# Side-chain edits in a nanobody directed at a bacterial Mrr domain

The target was a bacterial protein containing a type IV restriction endonuclease Mrr domain, and the binder was a 120-residue nanobody (VHH). All structures and binding outcomes described here were computed; none was measured.

Target sequence: MNNDSRKAKGRYLQNIVKDKIIKLFNLTNADIRTSNTGENGEDVKLLSLTAKRAFPYSVECKNAEQHIGLYKNFKQAKRHNHREPLLVIKKNREPALAIISLDHFFELIEKDD

Starting nanobody: QVQLQESGGGLVQAGGSLRLSCAASGSSISDYDMGWYRQAPGKQRELVAHSDTDGDTYYADSVKGRFTISRDNAKNTVYLQMNSLKPEDTAVYYCNANNFPEPGILTDYWGQGTQVTVSS

Modelled complex:
Amino acid sequence: MNNDSRKAKGRYLQNIVKDKIIKLFNLTNADIRTSNTGENGEDVKLLSLTAKRAFPYSVECKNAEQHIGLYKNFKQAKRHNHREPLLVIKKNREPALAIISLDHFFELIEKDD
Amino acid sequence: QVQLQESGGGLVQAGGSLRLSCAASGSSISDYDMGWYRQAPGKQRELVAHSDTDGDTYYADSVKGRFTISRDNAKNTVYLQMNSLKPEDTAVYYCNANNFPEPGILTDYWGQGTQVTVSS
Repeated sequence: MNNDSRKAKGRYLQNIVKDKIIKLFNLTNADIRTSNTGENGEDVKLLSLTAKRAFPYSVECKNAEQHIGLYKNFKQAKRHNHREPLLVIKKNREPALAIISLDHFFELIEKDD
Repeated sequence: QVQLQESGGGLVQAGGSLRLSCAASGSSISDYDMGWYRQAPGKQRELVAHSDTDGDTYYADSVKGRFTISRDNAKNTVYLQMNSLKPEDTAVYYCNANNFPEPGILTDYWGQGTQVTVSS
């Protein structure tokens, strides 16, 4: 697999995450966009207050055949202003996985109670 | 905890330019995502321009290429340079500051707004 294929796979995953957020919260591209090559910060950028209230996560996406350094990648999701980190990983012929901290997972379970 | 005051609005001919200022006090703008919103009569308030703490900027499609958001951290002020103004840019323009002081808790602050009117 060449570098152009890796870049295309990365953009694909970011767009999947963005489109799911848009659909779930009835948003538009005015509220949320994916990061461009060379930009700083999270891979899915929250622009509007509506998006920030609905989905208060700092998203990092990794689409690769191997996921070495998982904790390093999770740390990259923690970008600014104490938004909750969300790492999304993918490889070919496997489902995308969402990785959050164990503590946050139990906070979500408690909240649904 | 941050107070925002907009200025620089007014009446301008189509094709003209204005620079809006948003002076902040109480906290440094460097700790906040900053945005300009506008609201025309009978319409919903809409995001016009956004500047995040990472230094990235974003613009609504209707203003891209014409408007520029910028920061002056030394003056604790955010600007909106508006060029090639059109009658459809007529609105009250609001400055916004927001951040997450704690996970899941969004805090936001608004100015009182400044009127921009673009005549044909």

The site combined helical target residues (L49, K52, R53, H80), strand residues (R33, K45, E84) and loops (E39 to G41, L47, P56, H82, R83). Numbering runs sequentially along each chain rather than following an antibody scheme. Every edit was on the nanobody, and each mutant was built from and compared with the working design, the best one up to that point.

Mutant 1. Y59V/D108E was expected to strengthen the complex with the target. In CDR3, E108 packed on target L49 and formed a salt bridge with target R53, just as D108 had, while CDR2 position 59 made no steady contact before or after. Glutamate's extra reach may have suited the bridge, but the contacts did not explain the gain. Both edits entered the working design.

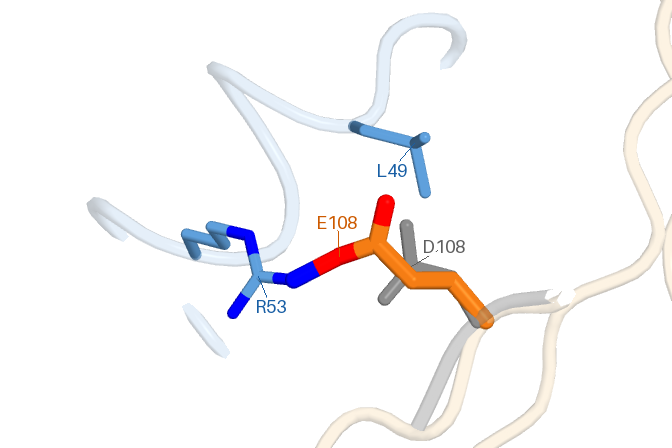
D108E beside target L49 and R53, with the old side chain gray, the new one orange and target residues blue. Throughout, dashed lines are the polar contacts of just the one model drawn; the text counts only contacts that most of the models share.

Mutant 2. In the N98Y/F100W variant, predicted recognition of the target was far poorer, and no reliable binding mode emerged. In CDR3, N98 had packed on target L49 and hydrogen-bonded to target K52, while F100 had lain against target K52, P56, H82 and R83. Enlarging both side chains may have crowded this region. The pair was dropped.

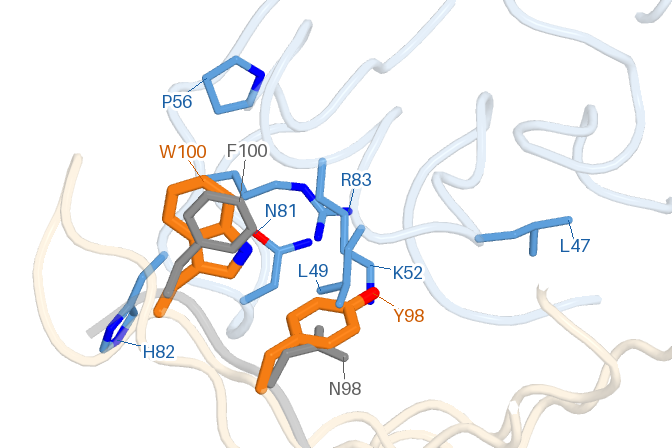
N98Y/F100W overlaid on the earlier design's pose, with target L49, K52, P56, H82 and R83.

Mutant 3. F100Y/E108D left modelled binding about where it was. Y100 kept the phenylalanine's packing and added a hydrogen bond to the backbone of target K52, and D108 still bridged to target R53. CDR2 gained contacts with target N40 and G41, but framework Y37 lost its hold on target L49. These shifts may have offset each other, and the working design was kept.

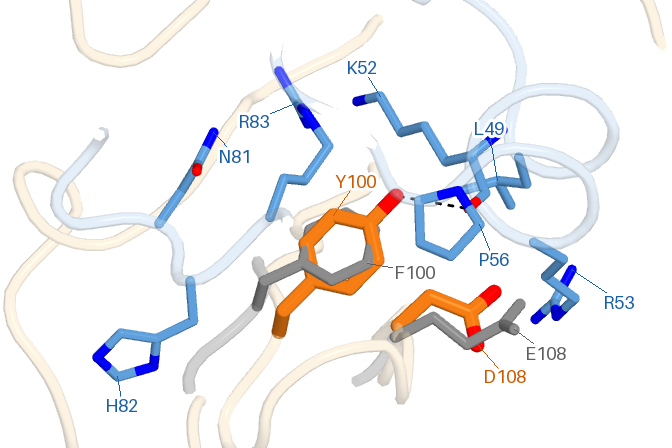
F100Y/E108D among target L49, K52, R53, P56, H82 and R83.

Mutant 4. For D56L/T57R in CDR2, predicted affinity roughly matched the working design. D56 had formed a salt bridge with target K45 but also sat near the like-charged target E39. L56 packed on target R33 and K45 instead, and position 57 remained without steady contact. Relief of repulsion may have balanced the losses, which included the bridge from binder D52 to target K45. Neither edit was retained.

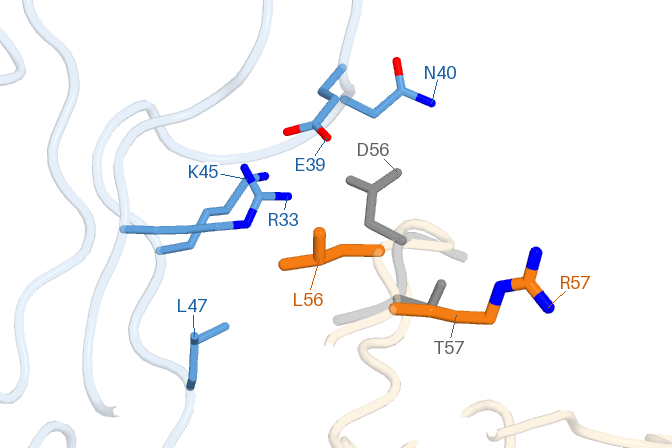
D56L/T57R near target R33, E39 and K45.

Mutant 5. The P103V/E108Q mutant was computed to bind much less readily and could not be placed on the target with confidence. Neutral glutamine could not reproduce the salt bridge from E108 to target R53. P103 had only grazed target H82 and E84, but its ring may have helped shape CDR3. Either change could have been responsible, and both were discarded.

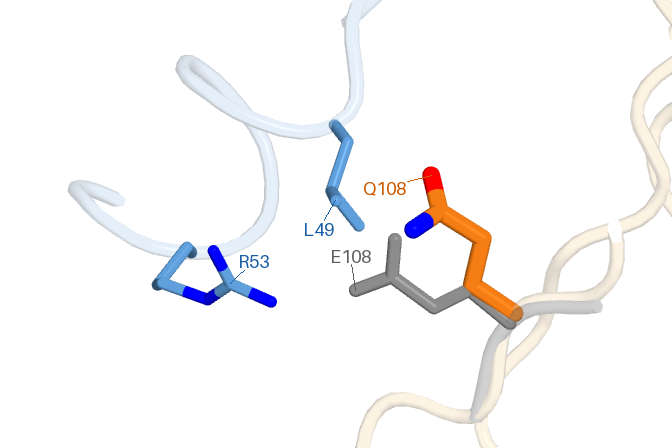
E108Q next to target L49 and R53.

Mutant 6. With H50Q/F100E, the modelled complex seemed more loosely bound. In CDR2, Q50 preserved the hydrogen bond to target K52 but lost the histidine's contacts with target L47. E100 formed a salt bridge with target R83 while giving up packing on target K52, P56 and H82. One charge pair apparently could not make up for the contacts of two rings, and the edits were set aside.

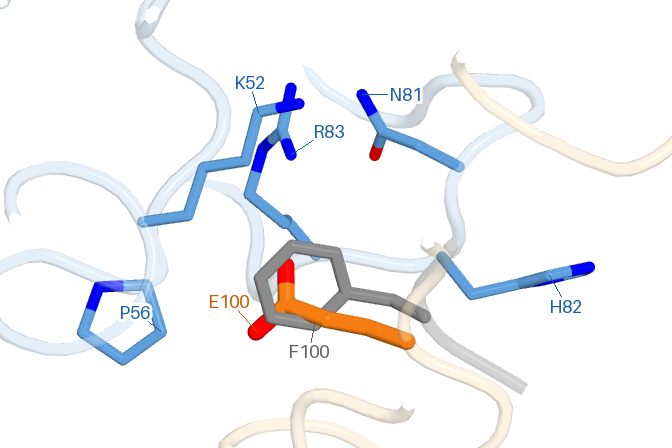
F100E with target K52, P56, H82 and R83.

Mutant 7. N98D/G104L was expected to leave the complex essentially unchanged in strength. D98 still packed on target L49 and turned the hydrogen bond with target K52 into a salt bridge, suggesting that a small acid fitted here as well as a small amide. L104 packed on target P56 and H104, where the CDR3 glycine had only brushed P56. The added contacts brought no clear benefit, and the working design stood.

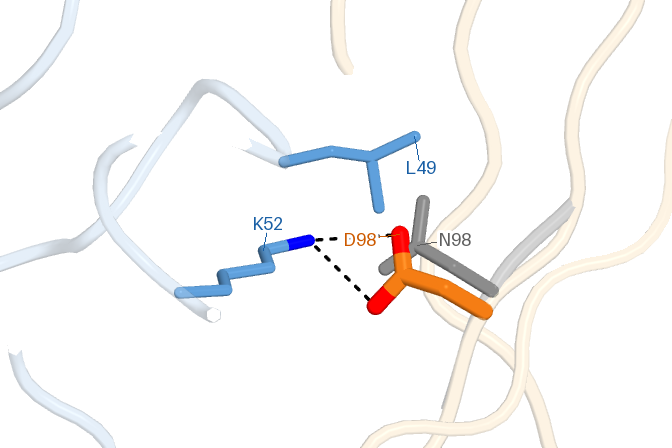
N98D beside target L49 and K52.

Mutant 8. In the D54Y/L106R variant, computed recognition was much poorer, with no dependable pose. D54 in CDR2 had hydrogen-bonded to target H80 while lying near the acidic target E42. L106 in CDR3 had packed on target L49, K52 and R53, so arginine would have brought a positive charge against two basic residues. That repulsion was a plausible cause, although it was not isolated. The mutant was rejected.

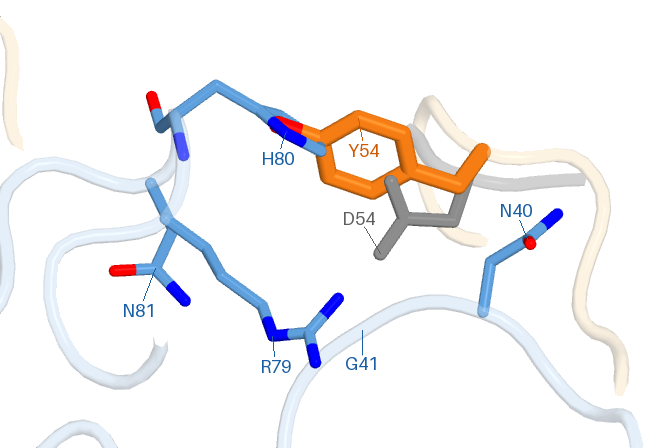
D54Y overlaid on the earlier design's pose, near target N40, G41 and H80.

Mutant 9. D33Q/P103T severely impaired predicted binding and left the nanobody's placement uncertain. The first edit removed the charge with which CDR1 had formed a salt bridge to target K52. The second again replaced the CDR3 proline with a more flexible residue. Their effects could not be separated, and neither went forward.

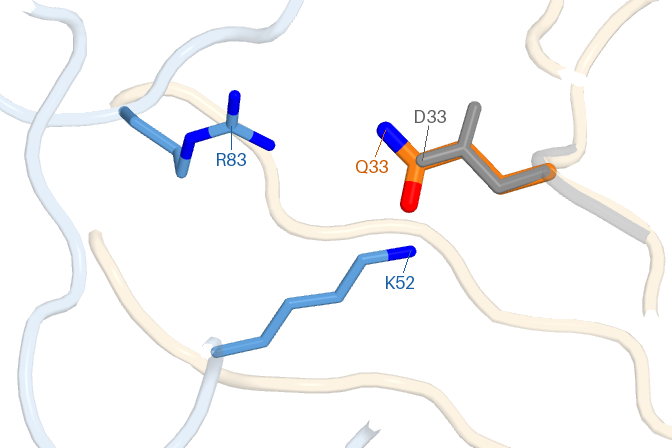
D33Q overlaid on the earlier design's pose, with target K52 and R83.

Mutant 10. For N98L/I105G, predicted affinity fell far below the working design, and no credible pose was found. Leucine, though close to asparagine in size, could not accept the hydrogen bond from target K52. I105 had made no steady target contact, but glycine there may have loosened CDR3. Both edits were dropped.

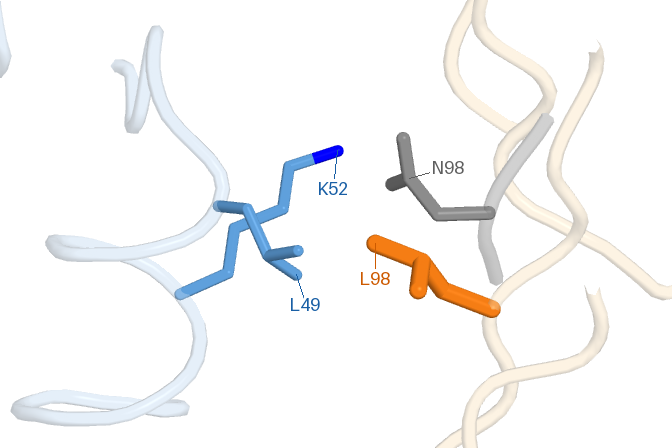
N98L against target L49 and K52.

Mutant 11. The F100D/P101H mutant was modelled to associate less readily, in a shifted pose. D100 bridged to target R83 and touched target K52 but lost the packing on target P56 and H82. H101 made a backbone hydrogen bond to target H82, which the proline had scarcely contacted, while binder Y37 came away from target L49. As in mutant 6, an acid seemed a poor substitute for the aromatic ring. The working design was unchanged.

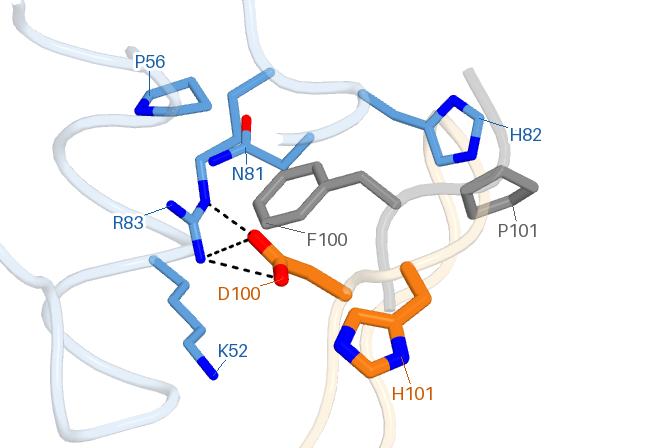
F100D/P101H with target K52, P56, H82 and R83.

Mutant 12. With H50Y/P103I, the computed complex seemed far more loosely bound and had no well-defined arrangement. H50 had packed on target L47 and hydrogen-bonded to both its backbone and target K52, a position that the longer tyrosine may not have fitted. The CDR3 proline was also lost, so the cause remained ambiguous. The pair was discarded.

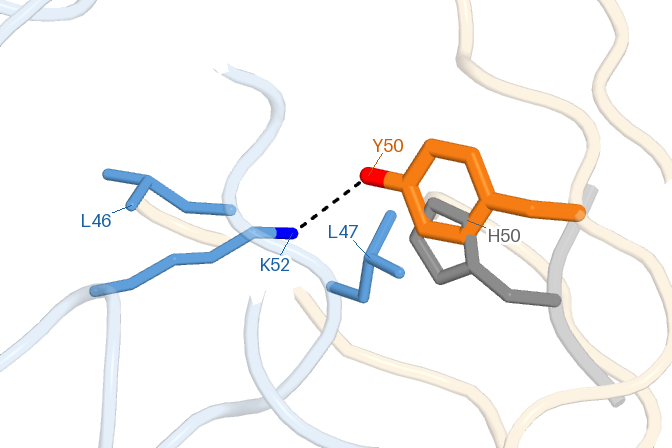
H50Y near target L46, L47 and K52.

Mutant 13. D54Y/D56N was expected to strengthen the complex. Y54 packed on target N40, G41 and H80 and hydrogen-bonded to the H80 backbone. N56 packed on target E39 and hydrogen-bonded to the backbone of target N40. Two acids were thereby removed from beside target E39 and E42, and this relief, with the new contacts, apparently outweighed the loss of the salt bridges from binder D52 and D56 to target K45. The result also pointed to L106R as the likelier problem in mutant 8. Both edits joined the working design.

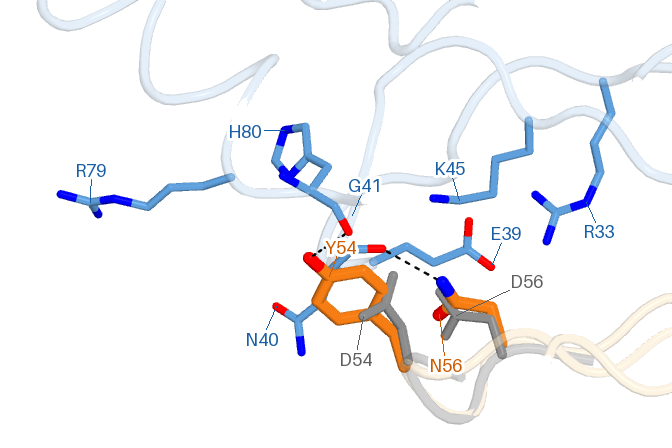
D54Y/D56N among target E39, N40, G41, K45 and H80.

Mutant 14. In the D33Y/Y58N variant, predicted recognition was poorer. Y33 packed on target K52 but could not replace the salt bridge. In CDR2, N58 kept contact with target L47 and added a hydrogen bond to target R33. Together with mutant 9, this suggested that the charge at binder position 33 mattered, though losing the ring at 58 may have contributed. Neither edit was kept.

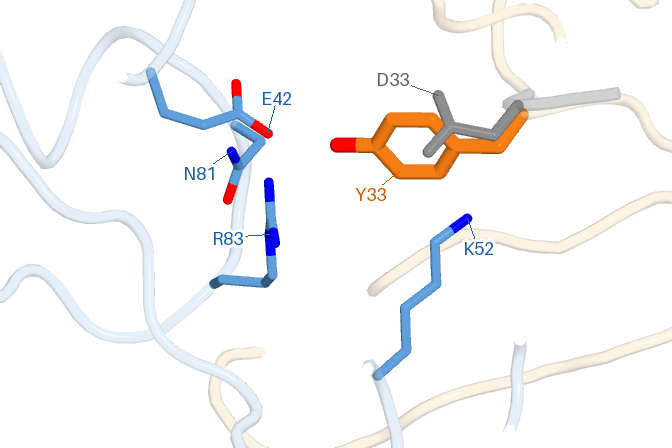
D33Y near target E42, K52 and R83.

Mutant 15. D52N/Y54K impaired modelled binding. CDR2 position 52 made only marginal contact with target K45 in either form. K54 still packed on target N40 and H80 but lost the tyrosine's contact with target G41 and its backbone hydrogen bond, and binder H50 lost its bond to target K52. A flexible lysine probably covered this surface less well than a flat ring. The edits were not adopted.

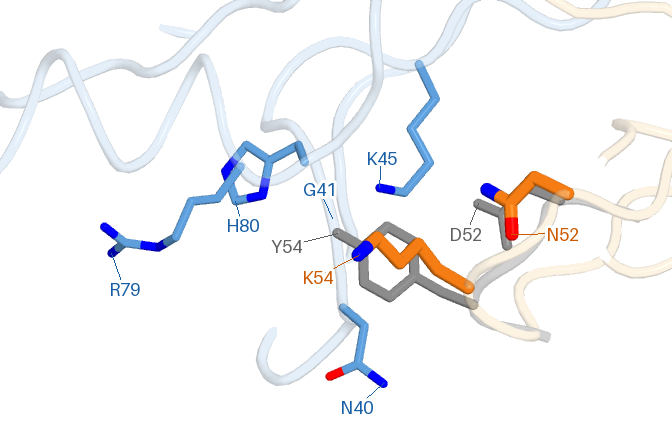
D52N/Y54K with target N40, G41, K45 and H80.

Mutant 16. For Y58R/N98I, predicted affinity decreased sharply. R58 still packed on target L47 but placed a positive charge beside target R33. I98 packed on target L49 and K52 without the asparagine's hydrogen bond, and framework Y37 and W110 both lost their packing on target L49. Repulsion and a disturbed hydrophobic cluster may both have contributed. The mutant was rejected.

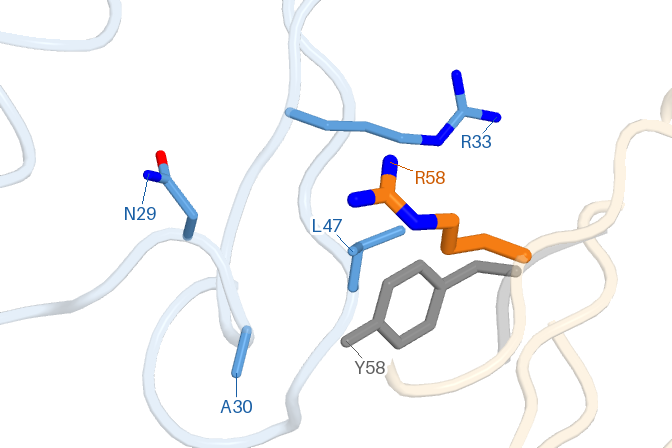
Y58R near target R33 and L47.

Mutant 17. The N98Y/E108S mutant was computed to associate far less readily. Y98 reached the backbone of target L47 and packed on target K52, but lost the L49 packing and the K52 hydrogen bond. The short S108 hardly reached target L49 or R53, and binder Y37 also stopped packing on target L49. New salt bridges, from binder D33 to target R83 and binder D52 to target K45, evidently did not compensate. Both edits were dropped.

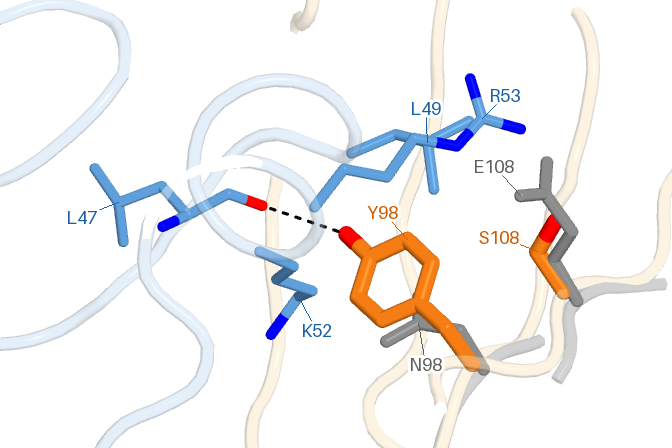
N98Y/E108S with target L47, L49, K52 and R53.

The best design overall was mutant 13, carrying D54Y/D56N/Y59V/D108E. It was predicted to bind far better than the starting nanobody, with moderate confidence in the modelled interface.

Final nanobody: QVQLQESGGGLVQAGGSLRLSCAASGSSISDYDMGWYRQAPGKQRELVAHSDTYGNTYVADSVKGRFTISRDNAKNTVYLQMNSLKPEDTAVYYCNANNFPEPGILTEYWGQGTQVTVSS

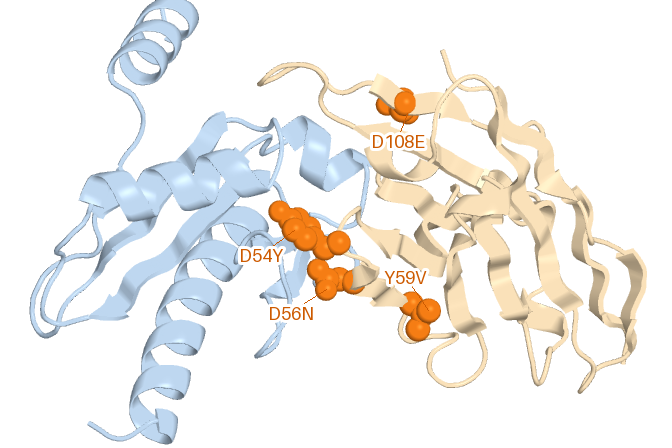
The final complex, with the target pale blue, the nanobody pale orange and the side chains that differ from the start as orange spheres.

Because edits always came in pairs, the preferences at individual positions were inferences. The predictions favored a binder that surrounded target L49 with Y37, N98, L106, E108 and W110, and covered target L47 with its own L47, H50 and Y58. The basic target helix was best met by an acid at binder position 33 for K52, an acid at 108 for R53, and a small polar residue, asparagine or aspartate, at 98. Phenylalanine or tyrosine at 100 suited the surface formed by target K52, P56, H82 and R83. Near the acidic target loop from E39 to E42, the predictions favored neutral residues, namely tyrosine at 54 with asparagine at 56.

The predictions disfavored mutants with positive charge at binder positions 54, 58 or 106, an acid at 100, hydrophobic or aromatic residues at 98, or no charge at 33 or 108. Mutants replacing H50 or P103 also fared poorly, although that proline made little contact. Overall, they favored keeping the packing around target L49 and the charge pairs with target K52 and R53 over adding salt bridges elsewhere.